# Reading the interface of a minibinder against LpxI

An arginine stands on a loop at one end of the site, just past a strand whose backbone is available for pairing. It belongs to our target, the bacterial UDP-2,3-diacylglucosamine diphosphatase LpxI, and facing it is a 79-residue minibinder. Every structure and every shift in binding here is computed, and none is measured.

Target sequence: MTGSKLGLIAGGGELPQAVAQRCEAEGRGVYIVRLDGFADPHLTRWPGDDFGMAQIGAILKALKSNGCGAVCLAGIVSRPDFKTLKPDFKGATLLPGIVAAAAKGDDALLRKILSVFEAEGF

Starting binder: MGRLVRLEDGRVVAEFDDVTPDEVIERLREFFGEVDGVDPEEISREEAIERLVDLVFDGYALTVDSDDAWLIVAYLRRR

The predicted pose of the binder on its target:
Amino acid sequence: MTGSKLGLIAGGGELPQAVAQRCEAEGRGVYIVRLDGFADPHLTRWPGDDFGMAQIGAILKALKSNGCGAVCLAGIVSRPDFKTLKPDFKGATLLPGIVAAAAKGDDALLRKILSVFEAEGF
Amino acid sequence: MGRLVRLEDGRVVAEFDDVTPDEVIERLREFFGEVDGVDPEEISREEAIERLVDLVFDGYALTVDSDDAWLIVAYLRRR
């Protein structure tokens, strides 16, 4: 049994609930960050809260406040119009690098997003 | 474009050309079928999802980057 509580960052599709169900089957605690506008309402069956995708500071704080020792990203998000996003302070600081990584293609976006969580101790 | 990568060294284990996030599970059925030496129909959608989750917790990540959307499935462990 993995001992740390999982913070699940959930977009759309069926993969987030598969991850949450795996945690449940293993007896692992889960806290779900439901990305507003993307996450399936079924995910409310598990503990969690809703967040905007650009509220990066709030998301990181919530993961820590809920005792998450690991993070999993799972799911689909539409390409946002970055000019219309309403980031918090952390989001605004990180957004230019995320935009640049998204424009590169390949796995640059993945690596950039993972680096954000790694910098926070995950 | 879809990619299955091993996070520890960035090695690309599989690529899925011209796939959208909605289509990638069907591509995974084909991939796992080839690994097992069976037709993709032998790999249920549910089995492909469970095997993907196994890989993700074992340090692999799946990404799909399409014109309209992204998909990321990745696991990070503190410590």

The binder's fourth strand pairs with the target from V71 to V77. Its helices face target E14, L15, R22 and I76, while its residues 65 to 68 gather around that arginine, target R79.

Each candidate makes two changes to the incumbent, the best binder so far. Changes always refer to the binder, and they carry forward only when a candidate takes over.

## The paired strand

Does the D22R, A69G variant hold the target more tightly? Prediction: seemingly not; its grip stays similar. In the binder's first helix, position 22 only grazes target I76, whether aspartate or arginine. On the fourth strand, glycine gives up alanine's faint touch on I76 but stays near target V77, S78 and R79. Little is gained or lost.

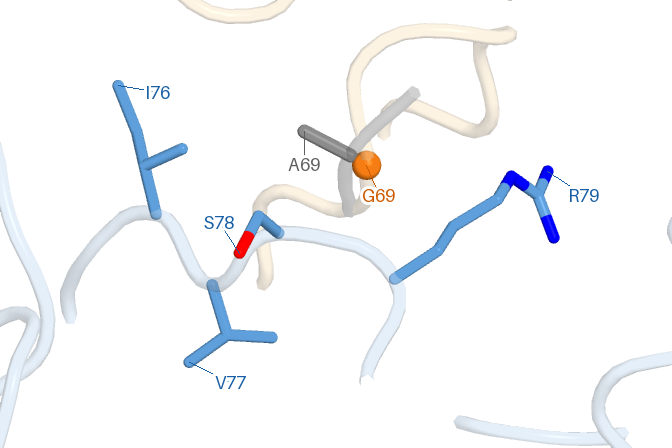
A69G beside target I76, V77, S78 and R79, with the old side chain gray, the new one orange and target residues blue. The close-ups each come from a single predicted structure, whose polar contacts are dashed; some don't hold up in repeat predictions, and the text doesn't count them.

Would A69L with L71R compromise the binder's hold? Prediction: yes, it likely would. Leucine 69 rests against target I76 and S78, which alanine only brushed. Further along the strand, arginine 71 keeps leucine's contacts with target L15 and I76 but loses G75. A charge among greasy side chains may be costly, as may crowding at 69; this pair cannot tell us which.

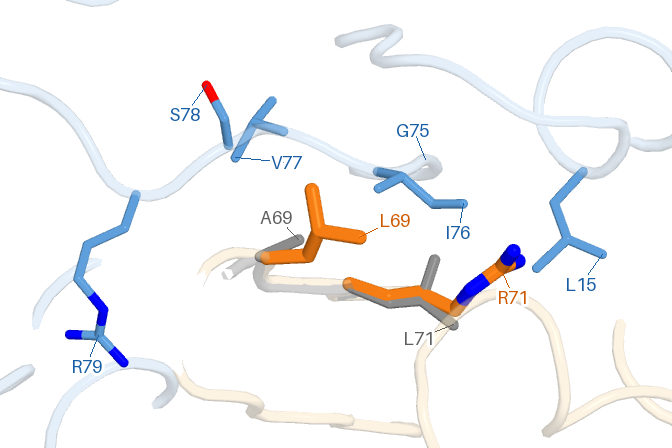
L71R and A69L with target L15 and G75 through R79.

Would you expect Y75F with L76I to loosen the hold? Prediction: no, it is about unchanged. On the fourth strand, the ring at 75 stays against target L6 and A70 but loses its contact and hydrogen bond with R28. Isoleucine 76 keeps the backbone bond to target V71, trading side-chain contact with E118 and F122 for V71 and L73. The tyrosine hydroxyl appears dispensable.

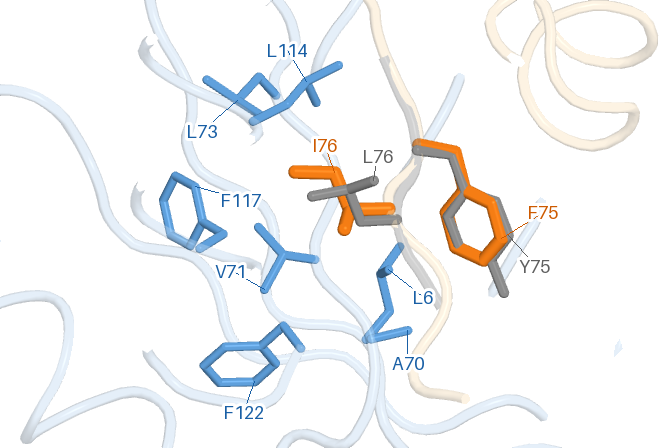
L76I and Y75F among target L6, A70, V71, L73, L114, F117 and F122.

Suppose we drop I72V with A74L from the panel: do we miss a better binder? Prediction: no, it binds about the same. The shorter valine leaves target L109 and L110 for I113 and loses the backbone bond to G75. Leucine 74 keeps its backbone bond to target L73 and adds side-chain contact there. Gains and losses along the strand may cancel.

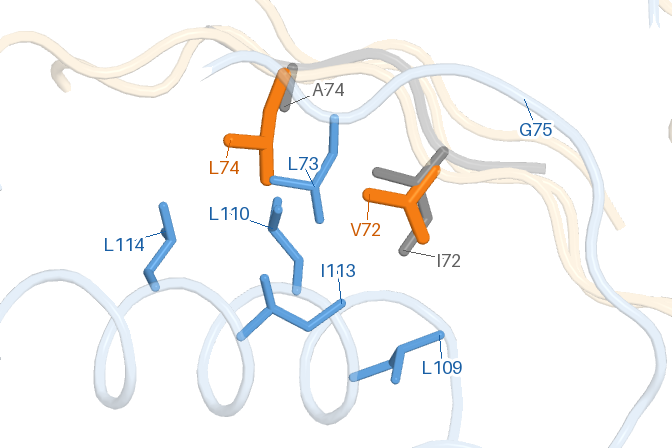
I72V and A74L with target L73, G75, L109, L110, I113 and L114.

## The helices and flanking charges

Does the L52A, D68E variant grip more tightly? Prediction: seemingly not; the grip is similar. Alanine in the second helix no longer reaches target L15, though binder V73 now does, perhaps compensating. Loop position 68 bonds to target R79 backbone to backbone, which glutamate can do as well as aspartate.

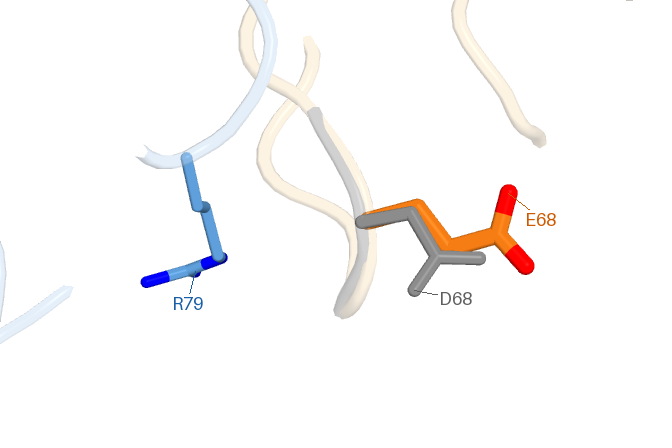
D68E next to target R79.

Is R45L with L76K likely to weaken the hold? Prediction: unlikely; it probably stays the same. The second helix loses its salt bridge from 45 to target E14. Lysine 76 gives up leucine's contacts with target L114 and F117, but keeps F122 and forms a salt bridge with E118. Its long carbon chain and charged tip may suit this mixed patch.

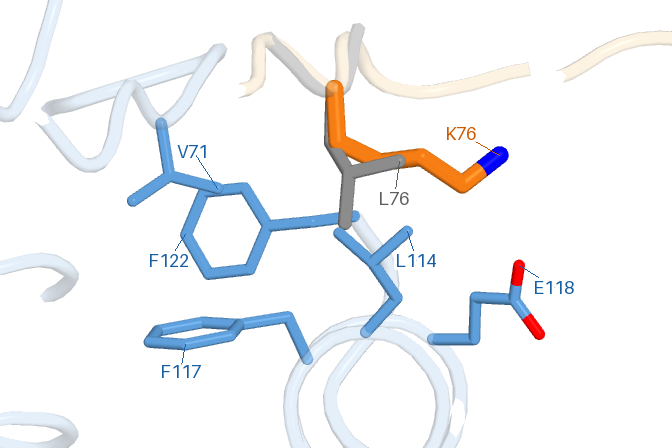
L76K with target V71, L114, F117, E118 and F122.

Should we expect I25V with D65E to loosen things? Prediction: no, the hold is much the same. Valine in the first helix falls short of target L15, which isoleucine reached, and just skims E14. On the third strand, the longer acid at 65 preserves the salt bridge to target R79.

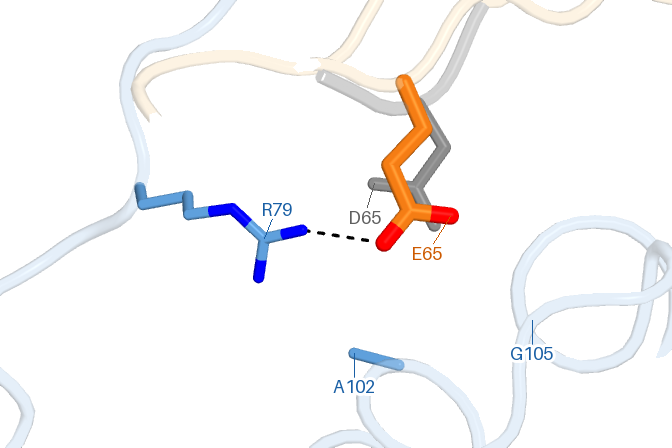
D65E near target R79, A102 and G105.

If we set aside R3K with L71F, do we pass over a better binder? Prediction: no, binding is comparable. Lysine on the first strand keeps arginine's salt bridge to target D106, with less packing. Phenylalanine 71 covers target L15 and I76 and loses G75, just as arginine did. That suggests the lost G75 contact alone does not explain the earlier predicted decline.

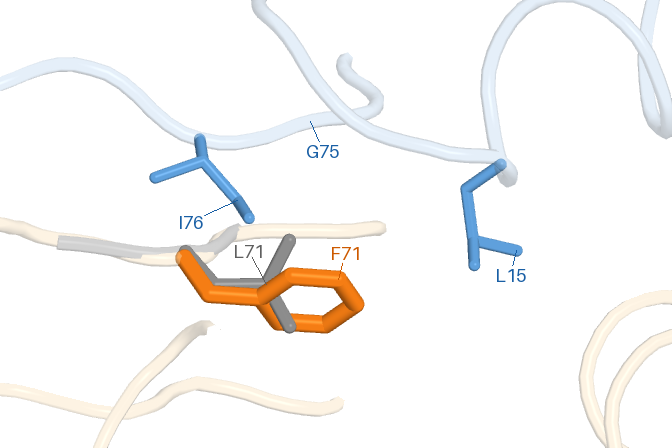
L71F against target L15, G75 and I76.

Does the R3M, D54S variant hold on more firmly? Prediction: seemingly not; its grip is about level. Methionine 3 lies against target D106 and D107 without arginine's salt bridge. In the second helix, serine 54 replaces the salt bridge to target R22 with a hydrogen bond. These ion pairs may be worth little because water competes for them.

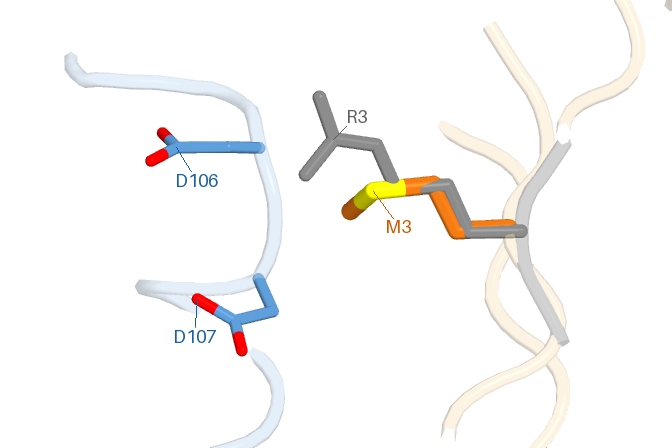
R3M beside target D106 and D107.

## The fourth strand and its ends

Would A69G with R77P compromise the hold? Prediction: unlikely; it would probably tighten, and this candidate becomes the incumbent. Glycine again withdraws from target I76. Proline, in the loop after the strand, brushes target A70 and F122 much as arginine did, and binder I72 gains contact with target L73. Such small shifts hardly explain the result. Proline may steady the strand's end, but neither change is tested alone.

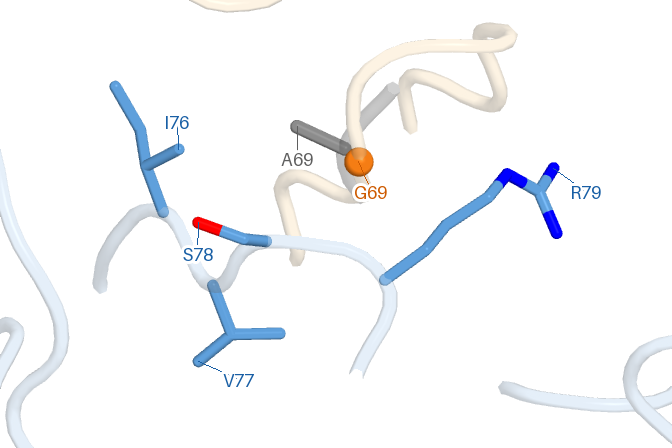
A69G alongside target I76, V77, S78 and R79.

Would you expect R45T with I72L to loosen the new incumbent's grip? Prediction: no, it stays about the same. Threonine 45 forfeits the salt bridge to target E14, again with no evident cost. Leucine 72 keeps the backbone bond to target G75 and contact with L109, while letting go of L73 and L110.

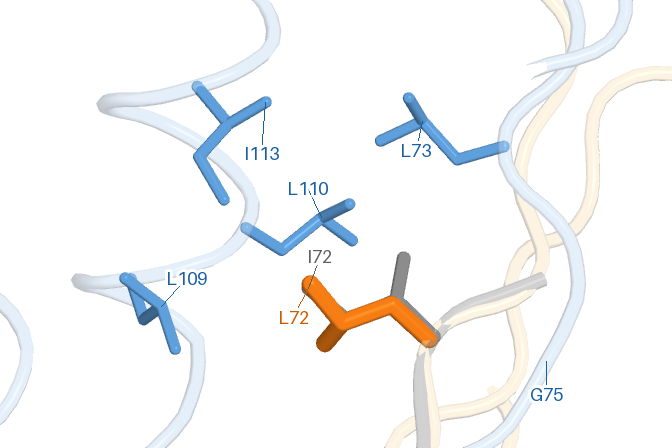
I72L with target L73, G75, L109, L110 and I113.

Would dropping R45K with A74M mean missing a better binder? Prediction: no, binding declines. Lysine preserves the salt bridge to target E14. Methionine keeps alanine's backbone bond and reaches target L73, L110 and L114, yet binder L7, I25 and I49 lose contact with target L114, L15 and E14, respectively. The long side chain may nudge the partners apart, although leucine at 74 was tolerated and R45K cannot be excluded.

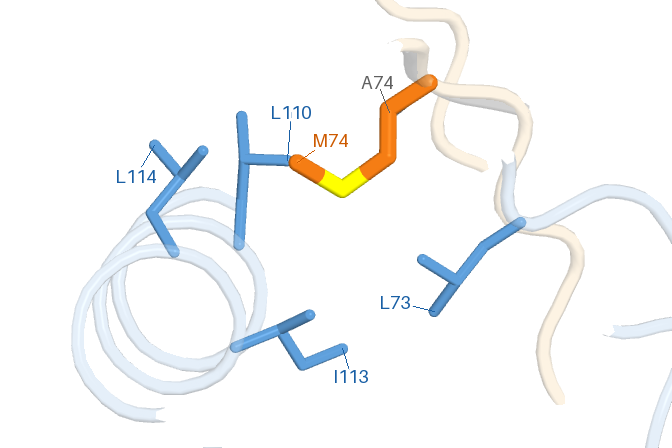
A74M among target L73, L110, I113 and L114.

Does the L71F, I72D variant cling more tightly? Prediction: seemingly not; its grip remains similar. Phenylalanine again covers target L15 and I76. Aspartate 72 loses target L73 and L109 but retains L110 and the backbone bond to G75. An acid among leucines is usually costly, so this tolerance is surprising. New contacts from binder A74 to target L110 and L114 may offset it.

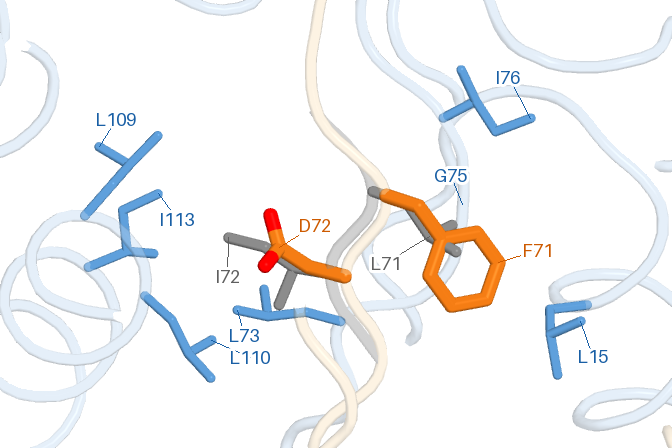
I72D and L71F with target L15, L73, G75, I76, L109, L110 and I113.

## Around target I76 and R79

Is D22R with S66D likely to compromise the hold? Prediction: unlikely; it probably tightens, giving us a new incumbent. Arginine 22 now settles against target I76, which aspartate only grazed. On the third strand, aspartate 66 keeps serine's backbone hydrogen bond to target R79 and adds negative charge in its neighbourhood. Either could help, but D22R was also part of a neutral candidate, so context may matter.

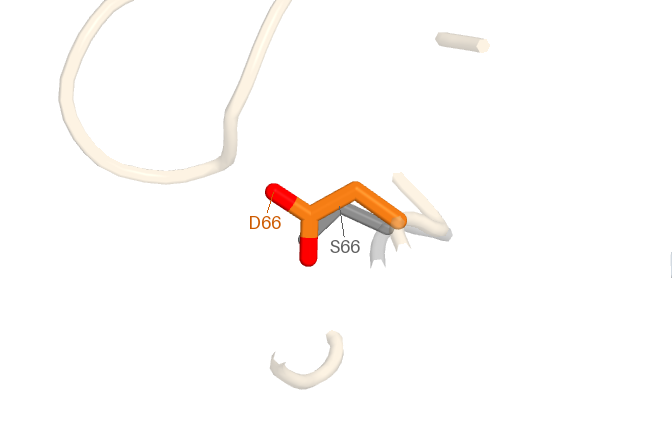
S66D, with no target residue close enough to be drawn.

Would you expect V5N with W70D to loosen the hold? Prediction: yes, severely. Position 5, on the first strand, makes only glancing contact before and after. On the fourth strand, tryptophan 70 spans target V77, R79, P80, A102 and L109. Aspartate keeps the backbone bond to V77 and gains a salt bridge to R79, but abandons all that packing. Losing the ring is the likelier cause, though it is not isolated.

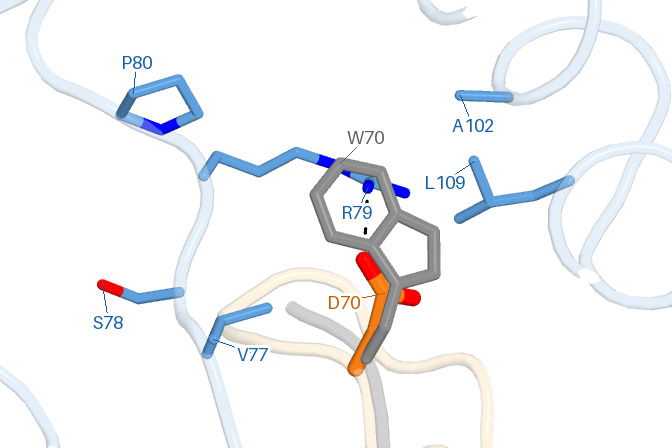
W70D with target V77, S78, R79, P80, A102 and L109.

## Between strand and helices

If we leave out I72Q with P77W, do we miss a better binder? Prediction: no, binding falls sharply. Glutamine loses isoleucine's contacts with target L73, L109 and L110, along with the backbone bond to G75. Tryptophan in the loop merely skims target A70. Since aspartate at 72 was tolerated, polarity alone is a poor explanation. Together with the loss of proline, the change may unseat the strand.

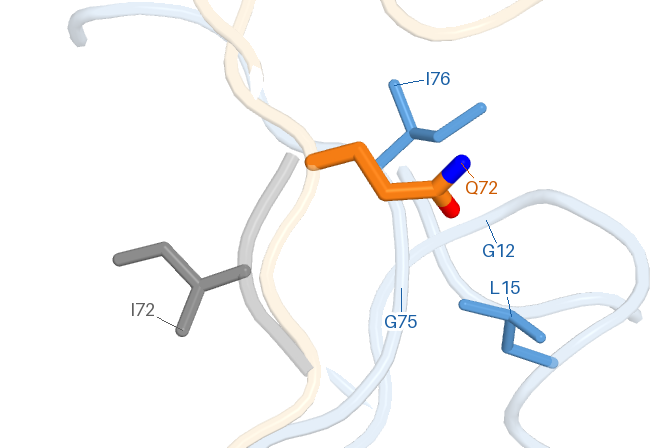
I72Q near target G12, L15, G75 and I76, with the old binder laid onto the new pose.

Does the L52Y, F57D variant hold more tightly? Prediction: seemingly not; its grip loosens greatly. Both changes lie in the second helix. Tyrosine 52 still meets target L15, but aspartate 57 makes no lasting contact where phenylalanine lay against target R22. Binder L7, I72 and Y75 also lose contacts. A missing ring at 57 or extra bulk at 52 could disturb the wider fit.

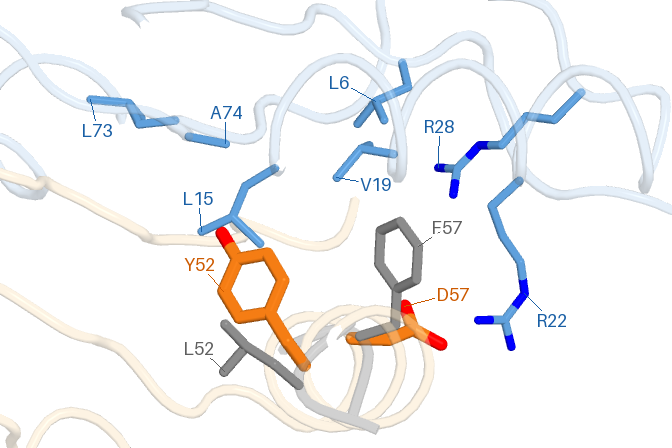
F57D and L52Y with target L6, L15, V19, R22, R28, L73 and A74.

Would P21Y with G69P compromise the hold? Prediction: yes, probably badly. Tyrosine in the first helix meets target I76, as the original proline did. At 69, proline presses on target I76 and S78, where glycine made no firm contact. Binder D65 and D66 lose their bonds to target R79. Proline's rigid backbone may distort the approach to that loop, though tyrosine's bulk could contribute.

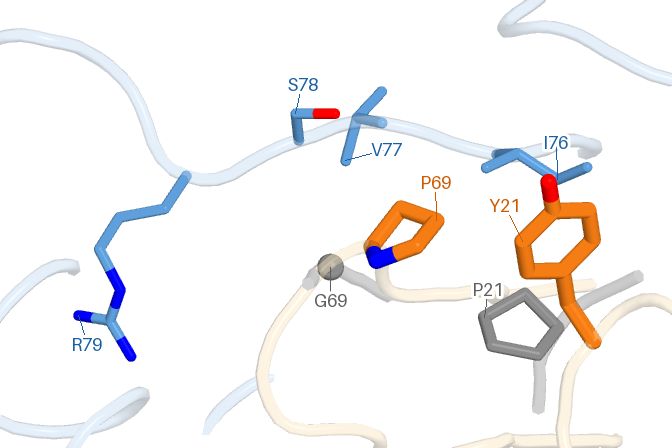
G69P and P21Y beside target I76, V77, S78 and R79.

## What this target wants

The best design carries D22R, S66D, A69G and R77P. It is predicted to bind far better than the start, with a confidently modelled interface.

Final binder: MGRLVRLEDGRVVAEFDDVTPREVIERLREFFGEVDGVDPEEISREEAIERLVDLVFDGYALTVDDDDGWLIVAYLPRR

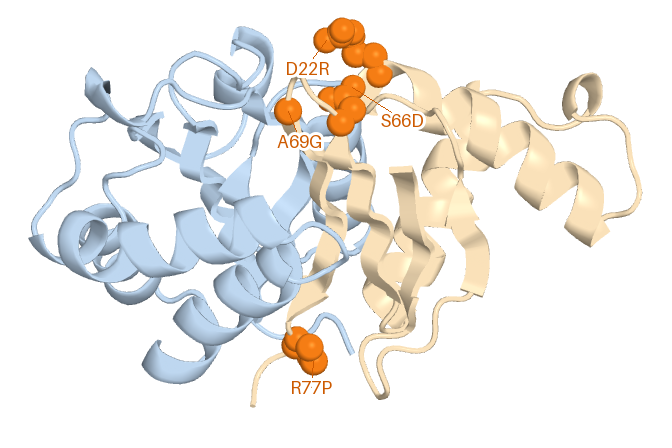
The final complex, with the target pale blue, the binder pale orange and side chains that differ from the start as orange spheres.

The predictions favor a binder strand paired with target V71, L73, G75 and V77. They favor tryptophan at binder 70, leucine or phenylalanine at 71 over target L15 and I76, and phenylalanine at 57 against target R22. Small residues suit 69 and 74, with proline at 77, arginine at 22 and acids at 65 to 68 around target R79.

Isoleucine remains at binder 72, although several replacements are tolerated. Positions 3, 45, 54 and 76 also allow latitude, and their individual salt bridges seem to matter little.

The predictions argue against acids replacing the rings at 57 and 70, arginine at 71, leucine or proline at 69, methionine at 74, and glutamine at 72 combined with tryptophan at 77. Because changes always come in pairs, each single-position preference remains an inference.